Substitutions in a nanobody against a bacterial PIN domain protein

The starting design is this nanobody: QLQLVESGGGLVQAGGSMRLSCAASRNVGFIFTGWHRQAPGKQRELVAKIAFGTTDYADSVKGRFTISRDNTKNTVYLQMNSLKVEDTAVYYCAAYKISDDDLYWGQGTQVTVSS

Its target is a bacterial PIN domain-containing protein: MYILDTHTLLWFFDGDERLSSQAKDIIQTEDNVYVSIVSFWEIAIKQSIKKLELENSPSELITLAEQQAINILQISPKHLDMIKTLKKIHNDPFDRLIVAQAQCEDMTIITKDLTIPKYKVKILW

Here is the predicted structure of the unmutated complex.
């Protein structure tokens, strides 16, 4: 099972060359690819403070992800409990929750981020 | 990288019809797309855009032009009917990239409407 971070999702939507060929292949062919609901919360925040001019709503972006066979991972109580135990490696609350979810669900995080691998998580790029 | 290639332009008589095509090199990254045009001596202007099946048109082309998308061919179309001489322009396909908050352009196709 795989989980995308927010940048990986957006690069996939954009067909961006920063998305590795391995990541693209997994997203396009695997049945067990997830994105956290928190990625859409992060996007919604950026829209509300005018740091992203995209007019489409977060719910429309969720529909787009589902049309690409990407599953939306909701937040569960065990994900929140896991956050308490994460080392304080960085400040990004969205990345920290994605890491916690990946640990709880035994998922590999598809990410180019240099900080996420510092947690005890499986990563791929 | 996403590449956009326009086709279908040429010479047409006023009152005629023409269909432009924009082919994308990839299925993804081609979701937020549109057509712009630039007439001689004028600035590039939006003609039509499409995202998630929602369409929007410039007032000057409403009722005459139709944008549509064929996801199986990675292609967006602009059907242009009741063409006028003032529709003469270079027509550009554009795709919006969320991660850059910016537009990516094709090279354009010339449409010439003769009286």
């Amino acid at each position: 099972m795989y989980i995308l971070d927010t940048h990986t999702l957006l690069w996939f939507f954009d067909g961006d060359e920063r998305l590795s060929s391995q990541a693209k292949d997994i997203i396009q062919t695997e049945d067990n690819v997830y994105v956290s609901i928190v990625s859409f919360w992060e996007i919604a925040i950026k829209q509300s403070i005018k740091k992203l001019e995209l007019e489409n709503s977060p719910s429309e972006l969720i529909t787009l992800a589902e049309q690409q066979a990407i599953n939306i991972l909701q937040i569960s109580p065990k994900h929140l409990d896991m956050i308490k135990t994460l080392k304080k490696i960085h400040n990004d609350p969205f990345d920290r929750l994605i890491v916690a979810q990946a640990q709880c669900e035994d998922m590999t995080i598809i990410t180019k981020d240099l900080t996420i691998p510092k947690y005890k998580v499986k990563i791929l790029w | 990288q996403l590449q956009l290639v326009e086709s279908g332009g040429g010479l047409v008589q006023a009152g005629g019809s023409m269909r432009l095509s924009c082919a994308a090199s990839r299925n993804v990254g081609f979701i937020f797309t549109g057509w712009h045009r630039q007439a001689p001596g004028k600035q590039r202007e939006l003609v039509a855009k499409i995202a998630f099946g929602t369409t929007d048109y410039a007032d000057s082309v409403k009722g005459r032009f139709t944008i549509s998308r064929d996801n199986t061919k990675n292609t967006v179309y602009l059907q242009m009917n009741s063409l006028k001489v003032e529709d003469t322009a270079v027509y550009y396909c554009a795709a919006y990239k969320i991660s850059d908050d910016d537009l990516y352009w094709g090279q354009g196709t010339q449409v010439t409407v003769s009286s």

Nothing here is measured: structures and outcomes alike are computed. Numbering runs sequentially along each chain, not by an antibody scheme.

The nanobody sits mainly on its CDR3 loop, with Ile98 against the target's Leu10, Phe13, Leu52 and Leu54. Its Ile31 and Phe52 meet target Leu64, and its Lys49 forms a salt bridge with target Glu55. Each variant is made from, and compared with, the best design so far, the incumbent. All substitutions are in the nanobody.

In CDR1, Phe32 only grazes target Leu54 and Asn56. Is the F32L variant worth pursuing for binding?

Prediction: No, it binds worse. No reliable pose emerges, and the ring's sparse contacts do not explain why.

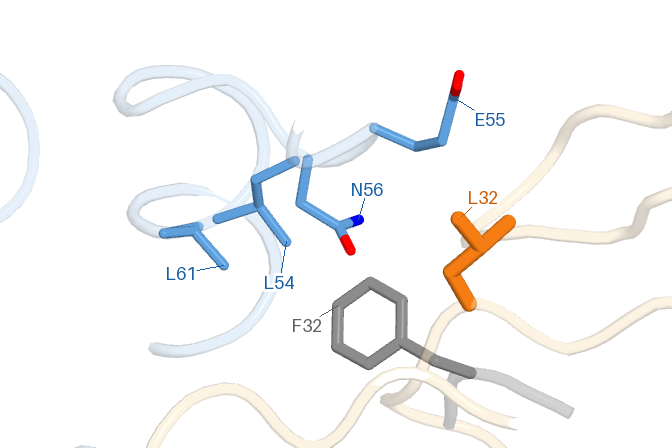
F32L beside target Leu54, Glu55, Asn56 and Leu61, with the old side chain gray, the new one orange and target residues blue. Here and below, any dashes link polar atoms that lie close in one sampled model; the text follows the consensus of the predictions, so the two can differ.

In CDR3, Tyr96 rests on target Leu54. Briefly, what does Y96R do to binding?

Prediction: It impairs it. The nanobody's placement becomes uncertain, perhaps because a flexible, charged chain replaces a ring poorly against leucine.

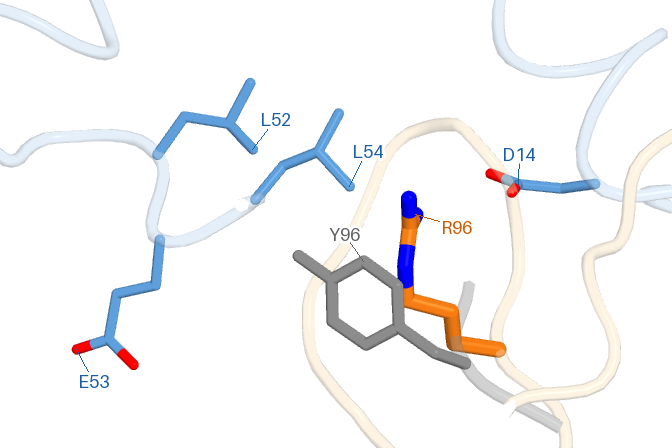
Y96R laid onto the earlier pose, near target Asp14, Leu52, Glu53 and Leu54.

The nanobody's Lys97 touches target Asp14, pairs with Asp16 and lies near the like-charged Arg18. Does K97I give the target a stronger partner than the incumbent?

Prediction: No, a weaker one, without a dependable pose. This design may need the salt bridge.

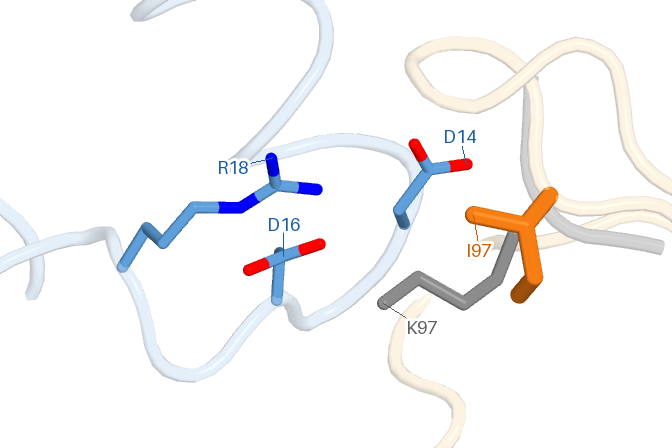
K97I beside target Asp14, Asp16 and Arg18.

The nanobody's Phe32 skims target Leu54 and Asn56, while its Ile98 contacts target Leu10, Phe13, Leu52 and Leu54. Is F32L together with I98L worth pursuing?

Prediction: Yes, it binds far better and becomes the incumbent. The pose shifts. Leu32 lies against target Leu54, Glu55 and Asn56, and Leu98 against target Leu10, Phe13, Asn56 and Leu61, keeping a backbone hydrogen bond to Asp14. The nanobody's Lys49 loses its salt bridge, but framework Arg44 gains one with target Glu53, and framework His36 reaches target Leu54. Since F32L alone hurts, the leucines probably fit the new pose as a pair.

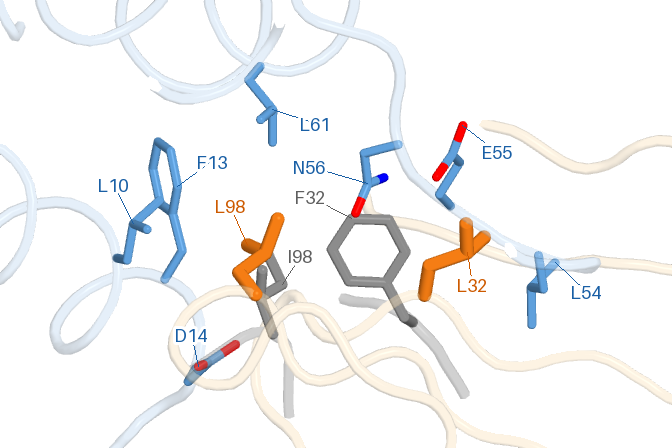
F32L and I98L among target Leu10, Phe13, Leu54, Asn56 and Leu61.

In CDR3, Ser99 hydrogen-bonds to target Asp14 through both backbone and side chain. How does S99H affect binding?

Prediction: It impairs it greatly, leaving no convincing pose. Histidine is probably too bulky to reproduce the small hydroxyl's bond.

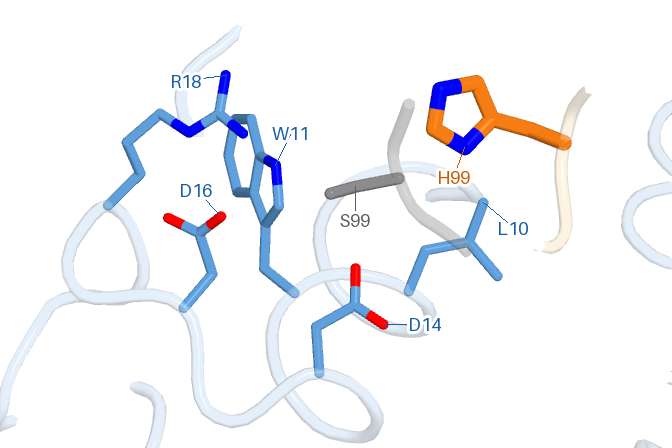
S99H laid onto the earlier pose, near target Leu10, Trp11 and Asp14.

The incumbent's Lys97 touches target Asp14 and bridges to Asp16, close to Arg18. Does K97I make a stronger partner of this design?

Prediction: Yes, a stronger one, and it is carried forward. Ile97 merely brushes target Asp14, and the nanobody's Asp100 loses its salt bridge to target Arg18. Relief of lysine's repulsion may help in this pose, but the contacts do not really explain the reversal.

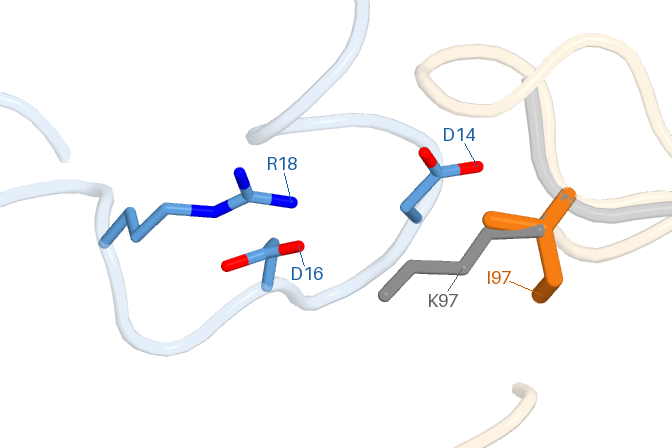
K97I near target Asp14, Asp16 and Arg18.

With Ile97 next door, the nanobody's Ser99 still bonds to target Asp14. Is S99H worth pursuing here?

Prediction: No, it again binds far worse and cannot be placed reliably. The likely need for a small hydrogen-bond donor persists.

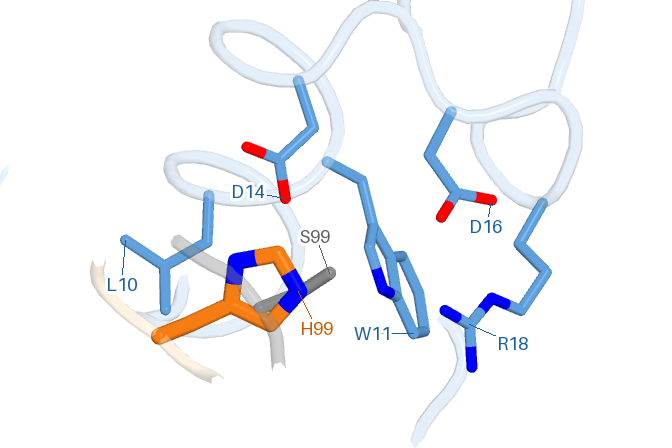
S99H laid onto the earlier pose, near target Asp14, Asp16 and Arg18.

In CDR3, Leu103 lies along target Leu52, Glu53 and Leu54. In short, what does L103Y do to binding?

Prediction: It impairs it severely. Tyr103 hydrogen-bonds to the backbone of target Glu53 and Leu54, but the nanobody's Arg44 and Trp105 both lose hold of Glu53. The larger ring seems to cost its neighbors more than it adds.

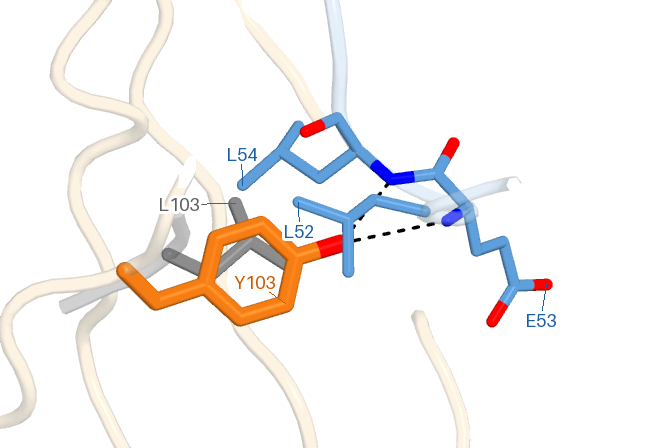
L103Y beside target Leu52, Glu53 and Leu54.

The nanobody's Leu98 nestles among target Leu10, Phe13 and Leu61. Does L98Y give the target a stronger partner?

Prediction: No, a weaker one. Tyr98 keeps those contacts and adds packing against target Asp14 and Asn56, yet the nanobody's Tyr96 loses its hydrogen bond to target Gln47 and its contact with Asn56. The extra bulk plausibly displaces the loop.

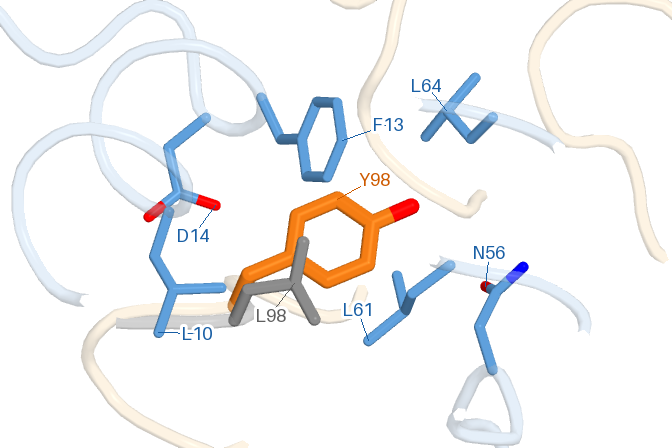
L98Y among target Leu10, Phe13, Asp14, Asn56 and Leu61.

The nanobody's Leu32 covers target Leu54, Glu55 and Asn56. Is L32N worth pursuing?

Prediction: Not for binding, which is about unchanged, so leucine stays. Asn32 hydrogen-bonds to target Asn56 and the Leu54 backbone, while the nanobody's Arg44 loses its salt bridge. Gains and losses apparently balance on this partly polar loop.

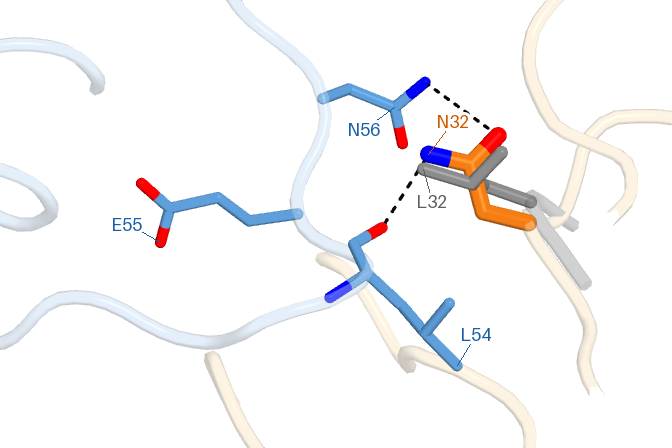
L32N beside target Leu54, Glu55 and Asn56.

The nanobody's Tyr96 now bonds to target Gln47 and spans Leu52, Leu54, Glu55 and Asn56. What does Y96A mean for binding?

Prediction: It impairs it greatly, and no trustworthy pose remains. A methyl group presumably cannot fill the ring's space, and it offers no hydrogen bond.

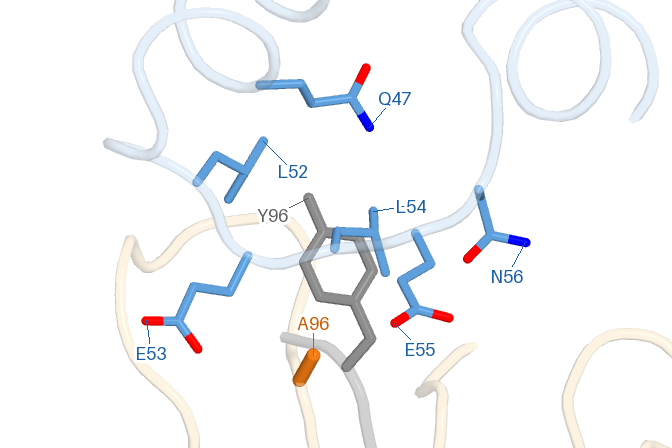
Y96A among target Gln47, Leu52, Leu54, Glu55 and Asn56.

In CDR2, Ala51 makes no lasting contact with the target. Does A51Q yield a stronger partner than the incumbent?

Prediction: Yes, a stronger one, which becomes the incumbent. Gln51 hydrogen-bonds to target Asn56, its longer side chain apparently crossing a gap without disturbing other contacts.

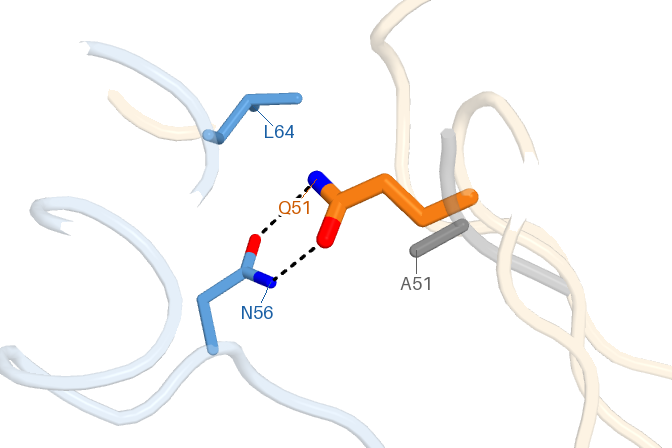
A51Q near target Asn56 and Leu64.

The nanobody's Leu103 still rests on target Leu52, Glu53 and Leu54. Is L103I worth pursuing?

Prediction: Not for binding; it is about the same, and leucine is kept. Ile103 touches the same residues, suggesting that aliphatic character and size matter more here than branching.

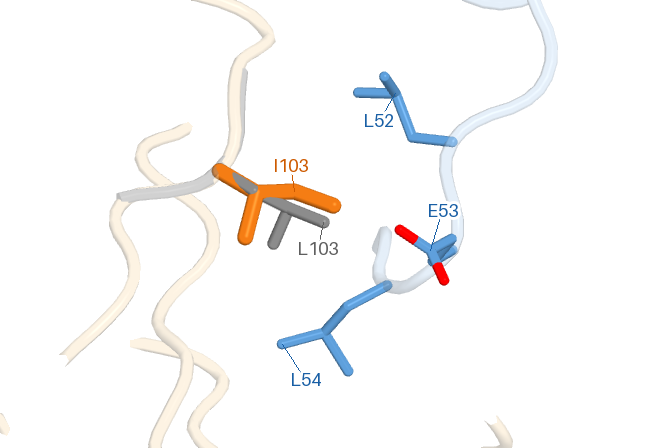
L103I beside target Leu52, Glu53 and Leu54.

The incumbent's Leu98 contacts target Leu10, Phe13 and Leu61. Briefly, how does the reversion L98I affect binding?

Prediction: It impairs it sharply, with no settled pose. This isolates Leu98 as important to the incumbent. Isoleucine, branching next to the backbone, probably has the wrong shape for this arrangement.

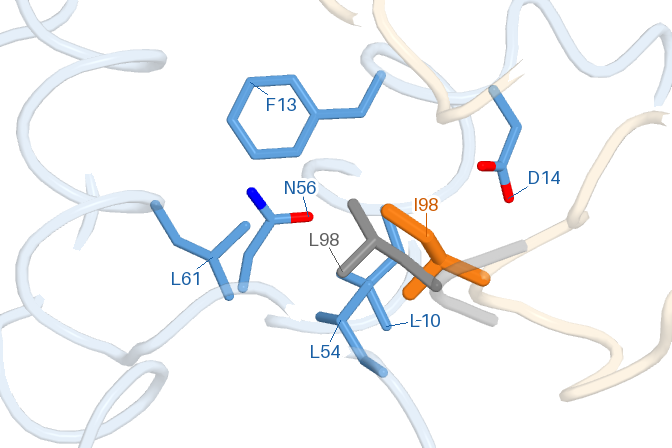
L98I among target Leu10, Phe13, Asp14 and Leu61.

In CDR1, Phe30 leans on target Phe12, Phe13, Leu64 and Gln68. Does F30D give the target a stronger partner?

Prediction: No, a weaker one. Asp30 holds no consistent contact, and the nanobody's Arg26 loses its bond to the backbone of target Asp14. A short, charged side chain likely suits this largely hydrophobic patch poorly.

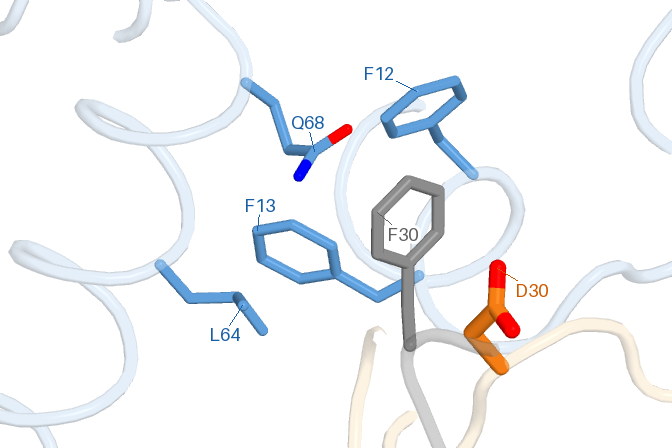
F30D beside target Phe12, Phe13, Leu64 and Gln68.

The incumbent's Tyr96 bonds to target Gln47 and touches Leu52, Glu55 and Asn56. Is Y96R worth pursuing in this setting?

Prediction: No, it binds far worse, and its placement is unresolved. Even with target Glu55 nearby, positive charge seems no substitute for the ring and its hydroxyl.

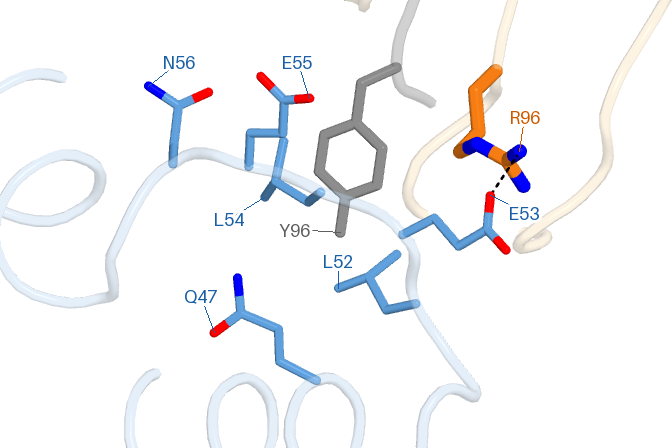
Y96R among target Gln47, Leu52, Glu55 and Asn56.

The incumbent's Leu32 meets target Leu54, Glu55 and Asn56. What does the reversion L32F do to binding?

Prediction: It impairs it greatly. The pose shifts, Phe32 retains only target Leu54, and the nanobody's Phe30 leaves target Phe12 and Gln68. The ring appears too large for the pose adopted with Leu98, supporting the idea that these positions work together.

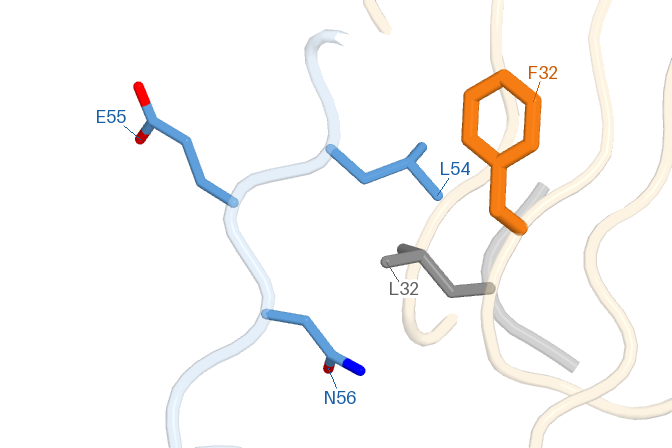
L32F beside target Leu54, Glu55 and Asn56.

The best design carries F32L, A51Q, K97I and I98L. Its interface is modelled with confidence, and it is predicted to bind far better than the start.

Its sequence is: QLQLVESGGGLVQAGGSMRLSCAASRNVGFILTGWHRQAPGKQRELVAKIQFGTTDYADSVKGRFTISRDNTKNTVYLQMNSLKVEDTAVYYCAAYILSDDDLYWGQGTQVTVSS

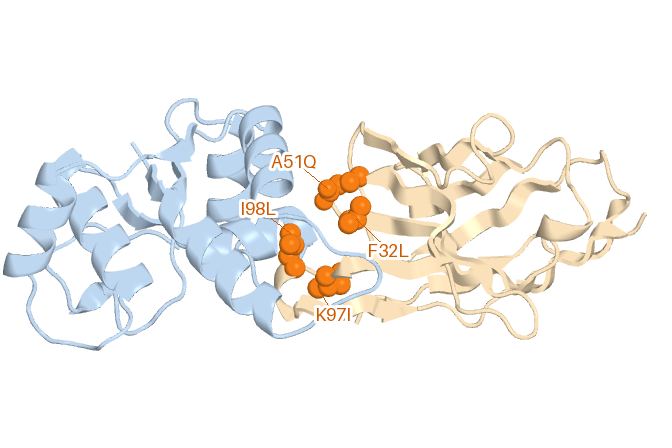
The whole final complex, target pale blue and nanobody pale orange, with side chains that differ from the start as orange spheres.

What, then, does this target want from a binder? Against its hydrophobic helical surface, the predictions favor nanobody Leu98 and Phe30. Along the target loop from Leu52 to Asn56, they favor tyrosine at nanobody position 96, leucine or isoleucine at 103, and leucine or asparagine at 32 alongside Leu98. They also favor polar groups of suitable reach: Ser99 for target Asp14, and Gln51 for target Asn56. Isoleucine at nanobody position 97 helps only once the paired leucines are present.

The predictions disfavor added bulk at nanobody positions 98, 99 and 103, loss of the ring at 30 or 96, and undoing either paired leucine to its starting residue. Extra contacts are no guarantee of improvement when neighboring residues lose theirs.